# Comparing side-chain replacements in a minibinder against a DrsE family protein

The target was a DrsE family protein from Verrucomicrobiota.

Target sequence: MQSVLIVITQGKEAFQRVHSLFHMSQVLAQQEETQVELLFLGPGVEWLRSNQRSSPLVAESLDQLRRTGIDIVACEVSLEAFGVEENKMLPARKVKGAVEMRKLIGQGFTVLSF

Starting binder sequence: SEELVRLAVNVLVALFQIFMKILEEVEKAAGFSEDDPEGYRKYQEVEKVLFGILEGVERYFSEARRRERQ

Co-folded model of the target and the binder:
Amino acid sequence: MQSVLIVITQGKEAFQRVHSLFHMSQVLAQQEETQVELLFLGPGVEWLRSNQRSSPLVAESLDQLRRTGIDIVACEVSLEAFGVEENKMLPARKVKGAVEMRKLIGQGFTVLSF
Amino acid sequence: SEELVRLAVNVLVALFQIFMKILEEVEKAAGFSEDDPEGYRKYQEVEKVLFGILEGVERYFSEARRRERQ
Repeated sequence: MQSVLIVITQGKEAFQRVHSLFHMSQVLAQQEETQVELLFLGPGVEWLRSNQRSSPLVAESLDQLRRTGIDIVACEVSLEAFGVEENKMLPARKVKGAVEMRKLIGQGFTVLSF
Repeated sequence: SEELVRLAVNVLVALFQIFMKILEEVEKAAGFSEDDPEGYRKYQEVEKVLFGILEGVERYFSEARRRERQ
């Protein structure tokens, strides 16, 4: 089993690059015996707002990632810091970001940050 | 088999990182603005090529793993 953690720290200023990253992550997740988790951290949690003009497009992109088996995860401290409220948030599993990263690194995850 | 999986993922991860860096440089060179649709088109053209390469490499490793199981 190979395991990859992709950390997104860039917000809307990197919209095209983050969208490209979603597409390329799907290719990685197509590999057998490969586990991919996508973690929104720091300013990256802005992508999870459900009340933006871009939100329907982002929601569709995240659903496609889930269909390829990618786990969609968000840092709860970052969500609070950026004011991303639970009732105005796209679906994502909430974690303590630093704890999650330390755990996955200890399990041998390859970490990519963007 | 596990060795082939590890190789495939290592190669794809390396390409992923390189391709994202290339797209960053294309974005800088294009000087994206609300009034520059040409820069946006150039970015999408490069992305399409890089995504095609990534997909082709993934397909190669998927096929190689299938042959190994036979």

Every structure and binding outcome described here came from computational prediction, and none was measured.

## Round 1: F19I/E27L

F19I/E27L, in the binder's first helix, was predicted to disfavor binding relative to the starting design. Binder F19 had rested against target M24, while binder E27 had formed a salt bridge with target R17. The variant could not be placed reliably on the target, so there were no new contacts to inspect. Leucine cannot pair with arginine's charge, which may have mattered, but the smaller side chain at position 19 could also have contributed. The starting sequence remained the working design.

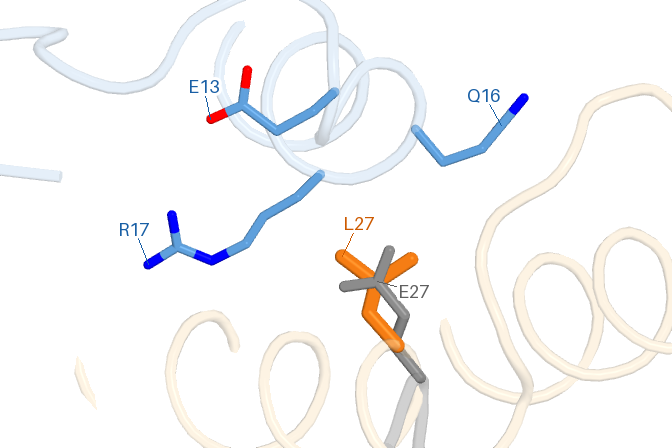
Binder E27L near target E13, Q16 and R17, with the old side chain in gray, the new one in orange and target residues in blue. Each close-up shows one of several predicted models, with close polar atoms joined by dashes; some don't hold up in repeat predictions, and the text doesn't count them.

## Round 2: R6N/M20F

Checked in silico, R6N/M20F looked like a wash. In the first helix, binder N6 kept arginine's contact with target Q2 and added a hydrogen bond to it. Binder F20 touched target R17, L21 and F114, as methionine had, and also reached M24. Losses elsewhere may have offset those gains, including the contacts of binder F19 with target M24 and binder F51 with target V27. Neither replacement was kept.

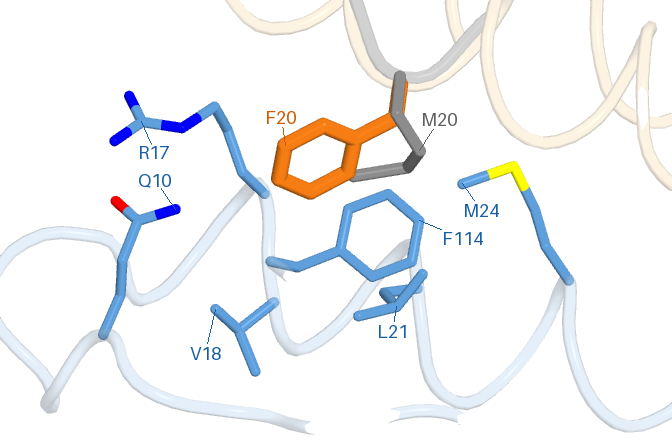
Binder M20F among target R17, L21, M24 and F114.

## Round 3: E24W

In the presence of E24W, predicted binding appeared greatly diminished, and the replacement was dropped. Binder E24, on the first helix, had lain against target R17, and the tryptophan variant gave no trustworthy bound structure. A large, rigid ring may have been hard to fit beside that arginine.

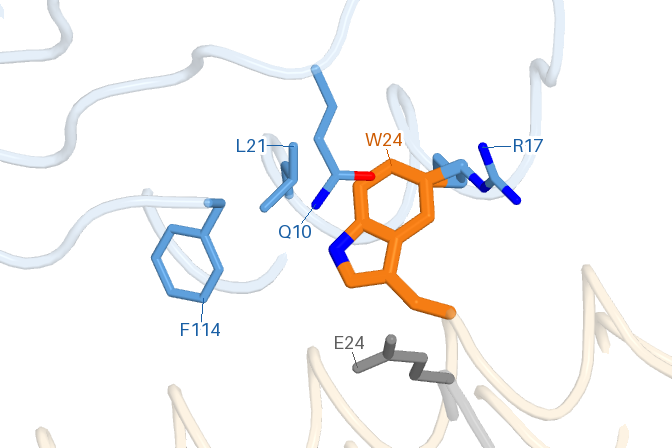
Binder E24W with target Q10, R17, L21 and F114.

## Round 4: Y40I/E58R

The Y40I/E58R variant was compared with the working design, and its modelled binding was judged far better. Both positions lay on the second helix. Binder Y40 had leaned on target Q16, which I40 only grazed. Binder R58 lay along target V27, Q30 and Q31 as glutamate had, but without the hydrogen bonds to Q31. Binder R65 and R69 also gave up contacts with target E32.

These losses did not explain the gain. One possibility was that a positive charge suited the neighborhood of target E32 and E33 better than a negative one, though the pair's effects could not be separated. Both replacements entered the working design.

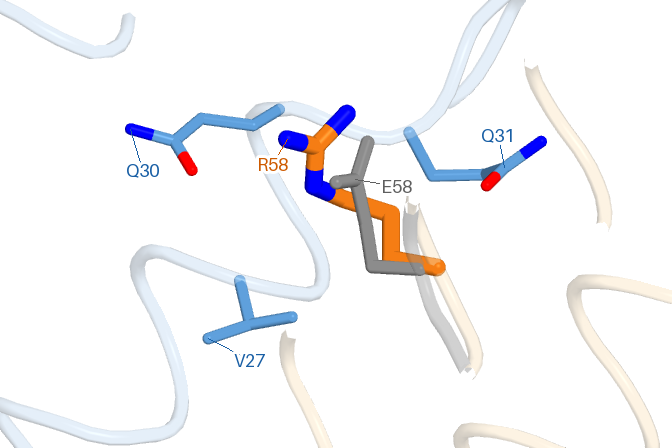
Binder E58R beside target V27, Q30 and Q31.

## Round 5: E24Q

Introduced into the binder, E24Q gave a computed affinity that was essentially conserved. Binder Q24 sat against target R17 just as glutamate had. The negative charge therefore seemed dispensable, pointing to size or shape as the likelier trouble with tryptophan. The working design kept E24.

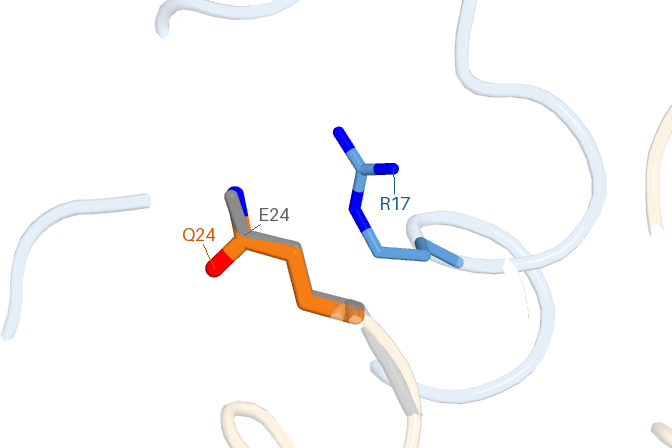
Binder E24Q next to target R17.

## Round 6: E47T

With E47T in this binder, predicted binding went down. From the second helix, binder E47 had hydrogen-bonded to target S20 and H23, whereas threonine reached only S20. Nearby, binder Y43 lost its hydrogen bonds to target S20 and the backbone of target Q16. Glutamate's reach probably helped organize this polar patch, and E47 stayed.

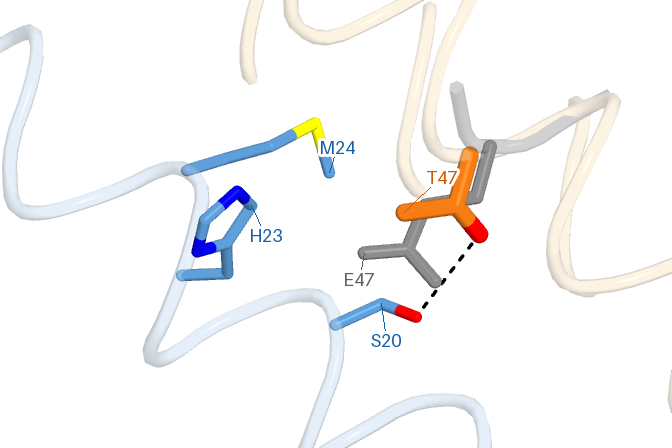
Binder E47T with target S20, H23 and M24.

## Round 7: Q17F/M20L

Q17F/M20L, on the binding face of the first helix, disfavored binding in the prediction and was set aside. Binder F17 retained glutamine's contact with target L112 and added F114. Binder L20 still met target L21 and F114 but lost methionine's contact with target R17, and binder E27 and Y43 also stopped packing against that arginine. Looser packing there may have outweighed the new aromatic contact, though neither replacement was tested alone.

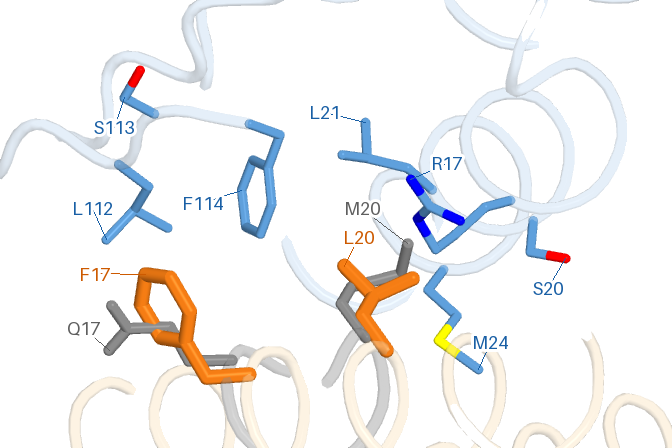
Binder Q17F/M20L near target R17, L21, L112 and F114.

## Round 8: L12V/F19D

Checked computationally, L12V/F19D looked like a major downgrade. On the first helix, binder L12 had touched target Q31 and binder F19 had covered target M24. No dependable complex emerged for the variant. Placing aspartate against methionine would probably strip water from a charge without supplying a partner, while valine offered less reach than leucine. Either could have hurt, and both were discarded.

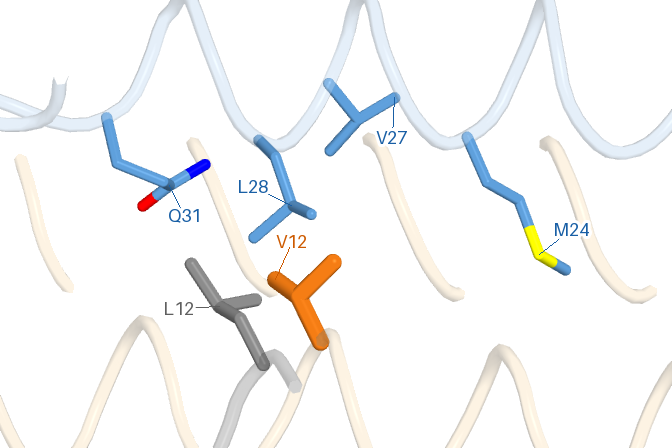
Binder L12V with target M24, V27, L28 and Q31.

## Round 9: F51N

In the presence of F51N, modelled binding appeared largely unaffected. Binder F51, on the second helix, had pressed against target H23, M24 and V27, which asparagine only brushed. Since removing the ring cost so little, it may have contributed less than its contacts suggested. The working design was unchanged.

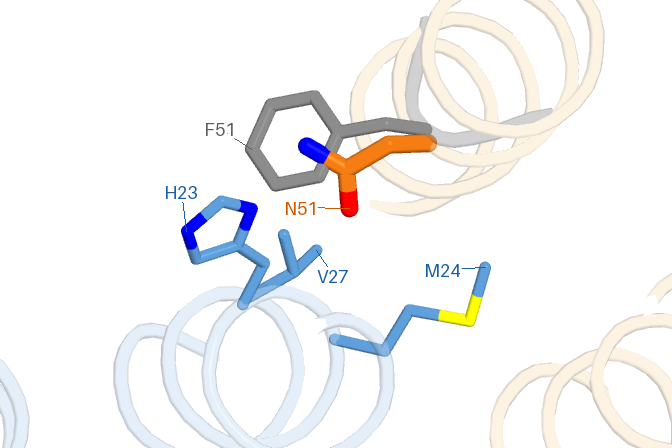
Binder F51N facing target H23, M24 and V27.

## Round 10: R58A

Set against the working design, the R58A variant was judged worse in predicted binding. Binder R58 had stretched across target V27, Q30 and Q31, while alanine scarcely reached V27 and Q31. Binder R69 regained its salt bridge to target E32, but binder E47 lost its hydrogen bond to target H23. This single replacement suggested that arginine contributed through length, charge or both, and R58 was retained.

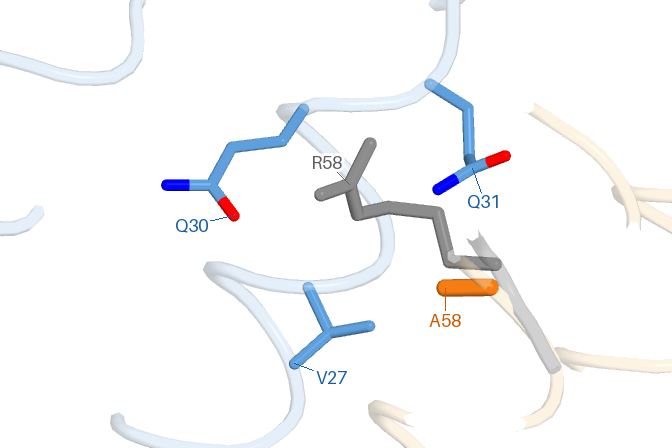
Binder R58A beside target V27, Q30 and Q31.

## Round 11: E27K/R58Y

Introduced together, E27K/R58Y gave an expected affinity that was severely compromised. Binder E27 had paired with target R17, and binder R58 had covered target V27, Q30 and Q31. The variant's position on the target was too uncertain to interpret. Lysine would plausibly repel target R17, consistent with the earlier setback involving E27L, but tyrosine at position 58 may have shared the blame. Neither was carried forward.

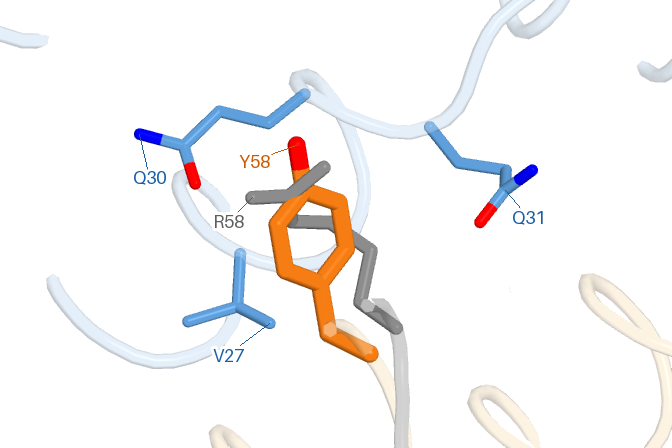
Binder R58Y with target V27, Q30 and Q31.

## Round 12: L54K

When L54K was made, computed binding went down sharply. Binder L54, on the second helix, had nestled against target M24 and V27. Lysine kept those contacts and even hydrogen-bonded to the backbone of target M24, but binder F51 lost touch with target V27, as did binder R58 with target Q31. The new bond probably could not repay the cost of putting a charge into a hydrophobic patch, and L54 stayed.

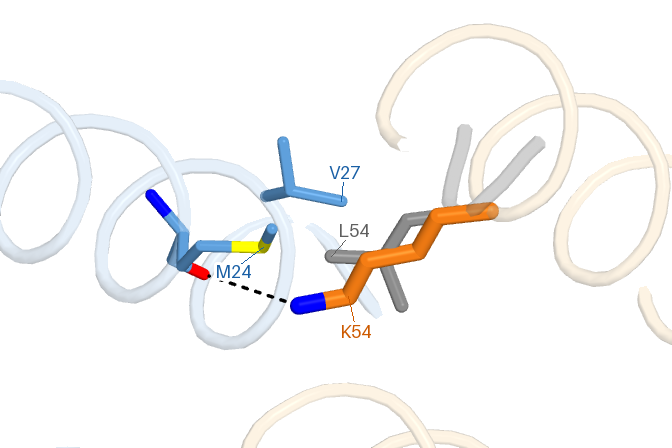
Binder L54K against target M24 and V27.

## Round 13: I40S/R65Y

I40S/R65Y, toward opposite ends of the second helix, had a roughly neutral influence on predicted binding. Binder S40 hydrogen-bonded to target Q16, which isoleucine had hardly reached. Binder Y65 traded arginine's salt bridges with target E32 and E33 for packing against both and a hydrogen bond to E33. These positions seemed tolerant, although opposing effects could have cancelled. The pair was not adopted.

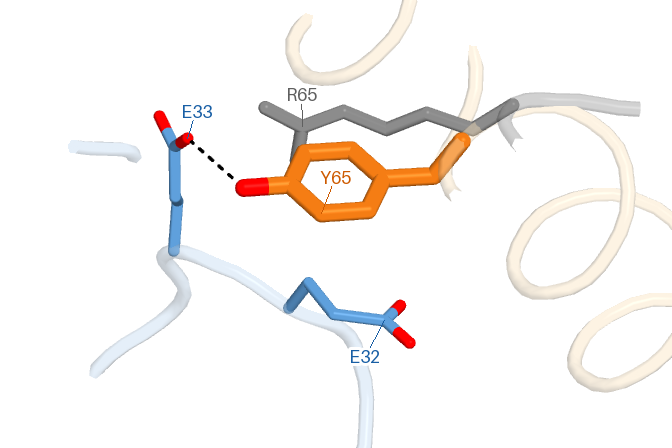
Binder R65Y near target E32 and E33.

## Round 14: Y43W

In silico, Y43W looked like an even trade. Binder W43 preserved tyrosine's packing against target Q16 and R17 and its hydrogen bond to target S20, but lost the bonds to the backbone of Q16 and R17. An aromatic ring with a hydrogen-bond donor seemed sufficient at this second-helix site. The working design kept Y43.

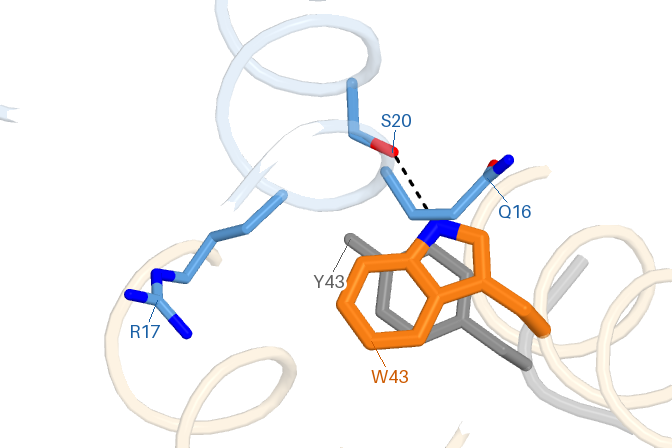
Binder Y43W with target Q16, R17 and S20.

## Round 15: F51L

In the presence of F51L, predicted binding appeared enhanced. Binder L51 kept phenylalanine's contacts with target H23 and M24 and let go of V27, while binder M20 gained contacts with target S20 and M24. Leucine may have let its neighbors settle closer while retaining hydrophobic packing, whereas asparagine had removed both the bulk and most of the packing. F51L joined the working design.

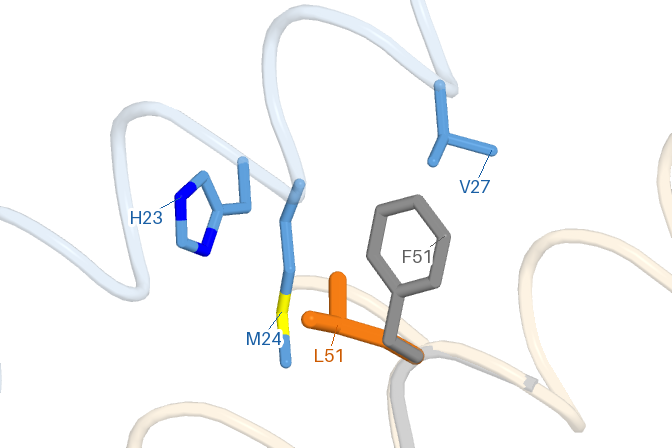
Binder F51L facing target H23, M24 and V27.

## Round 16: F16I

The F16I variant was weighed against the working design, and its computed binding was judged better. From the first helix, binder F16 had reached target I6, L21, M24, S25, L28, L112 and F114. Isoleucine touched only M24 and L28, while binder V13 picked up target V4. The contacts alone did not account for the improvement, though the ring may have been crowded in that pocket. F16I was kept.

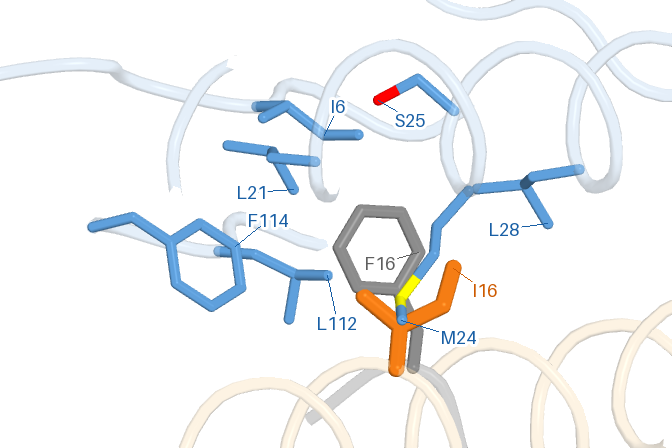
Binder F16I among target I6, L21, M24, S25, L28, L112 and F114.

## The final design: F16I/Y40I/F51L/E58R

The best design of the series carried F16I/Y40I/F51L/E58R. It was predicted to bind far better than the starting sequence, and its interface was modelled with confidence.

Final binder sequence: SEELVRLAVNVLVALIQIFMKILEEVEKAAGFSEDDPEGIRKYQEVEKVLLGILEGVRRYFSEARRRERQ

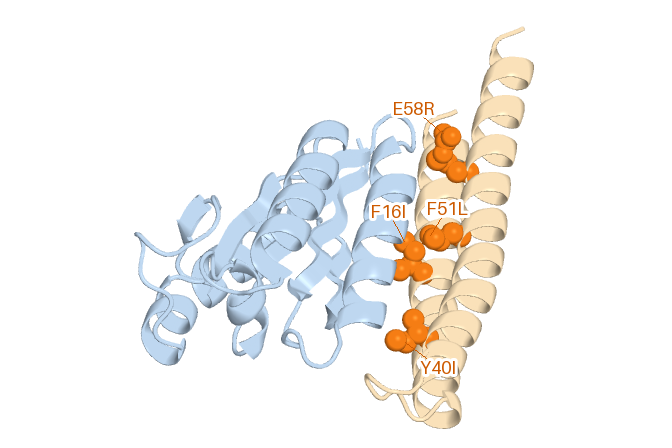
The whole final complex, with the target in pale blue, the binder in pale orange and the side chains that differ from the start as orange spheres.

## What this target wanted from a binder

The predictions favored a hydrophobic center, with binder L12, V13, I16, F19, M20, L51 and L54 covering the surface around target L21, M24, V27, L28, L112 and F114. Medium-sized aliphatic side chains outperformed phenylalanine at binder positions 16 and 51, despite touching less of the target.

Around that center, they favored long polar side chains: binder E47 at target S20, binder R58 along target V27, Q30 and Q31, and probably binder E27 opposite target R17, although E27 was never replaced alone. Binder position 43 accepted tyrosine or tryptophan, and position 24 accepted glutamate or glutamine. Positions 40 and 65 looked adaptable, but only on evidence from paired replacements.

The predictions argued most clearly against lysine at binder position 54 and tryptophan at 24, followed by shortening 47 to threonine or 58 to alanine. Both pairs that removed binder F19 also fared poorly, as did Q17F/M20L. Overall, a side chain whose size and polarity suited its surroundings seemed to do more for predicted binding than an extra contact or hydrogen bond.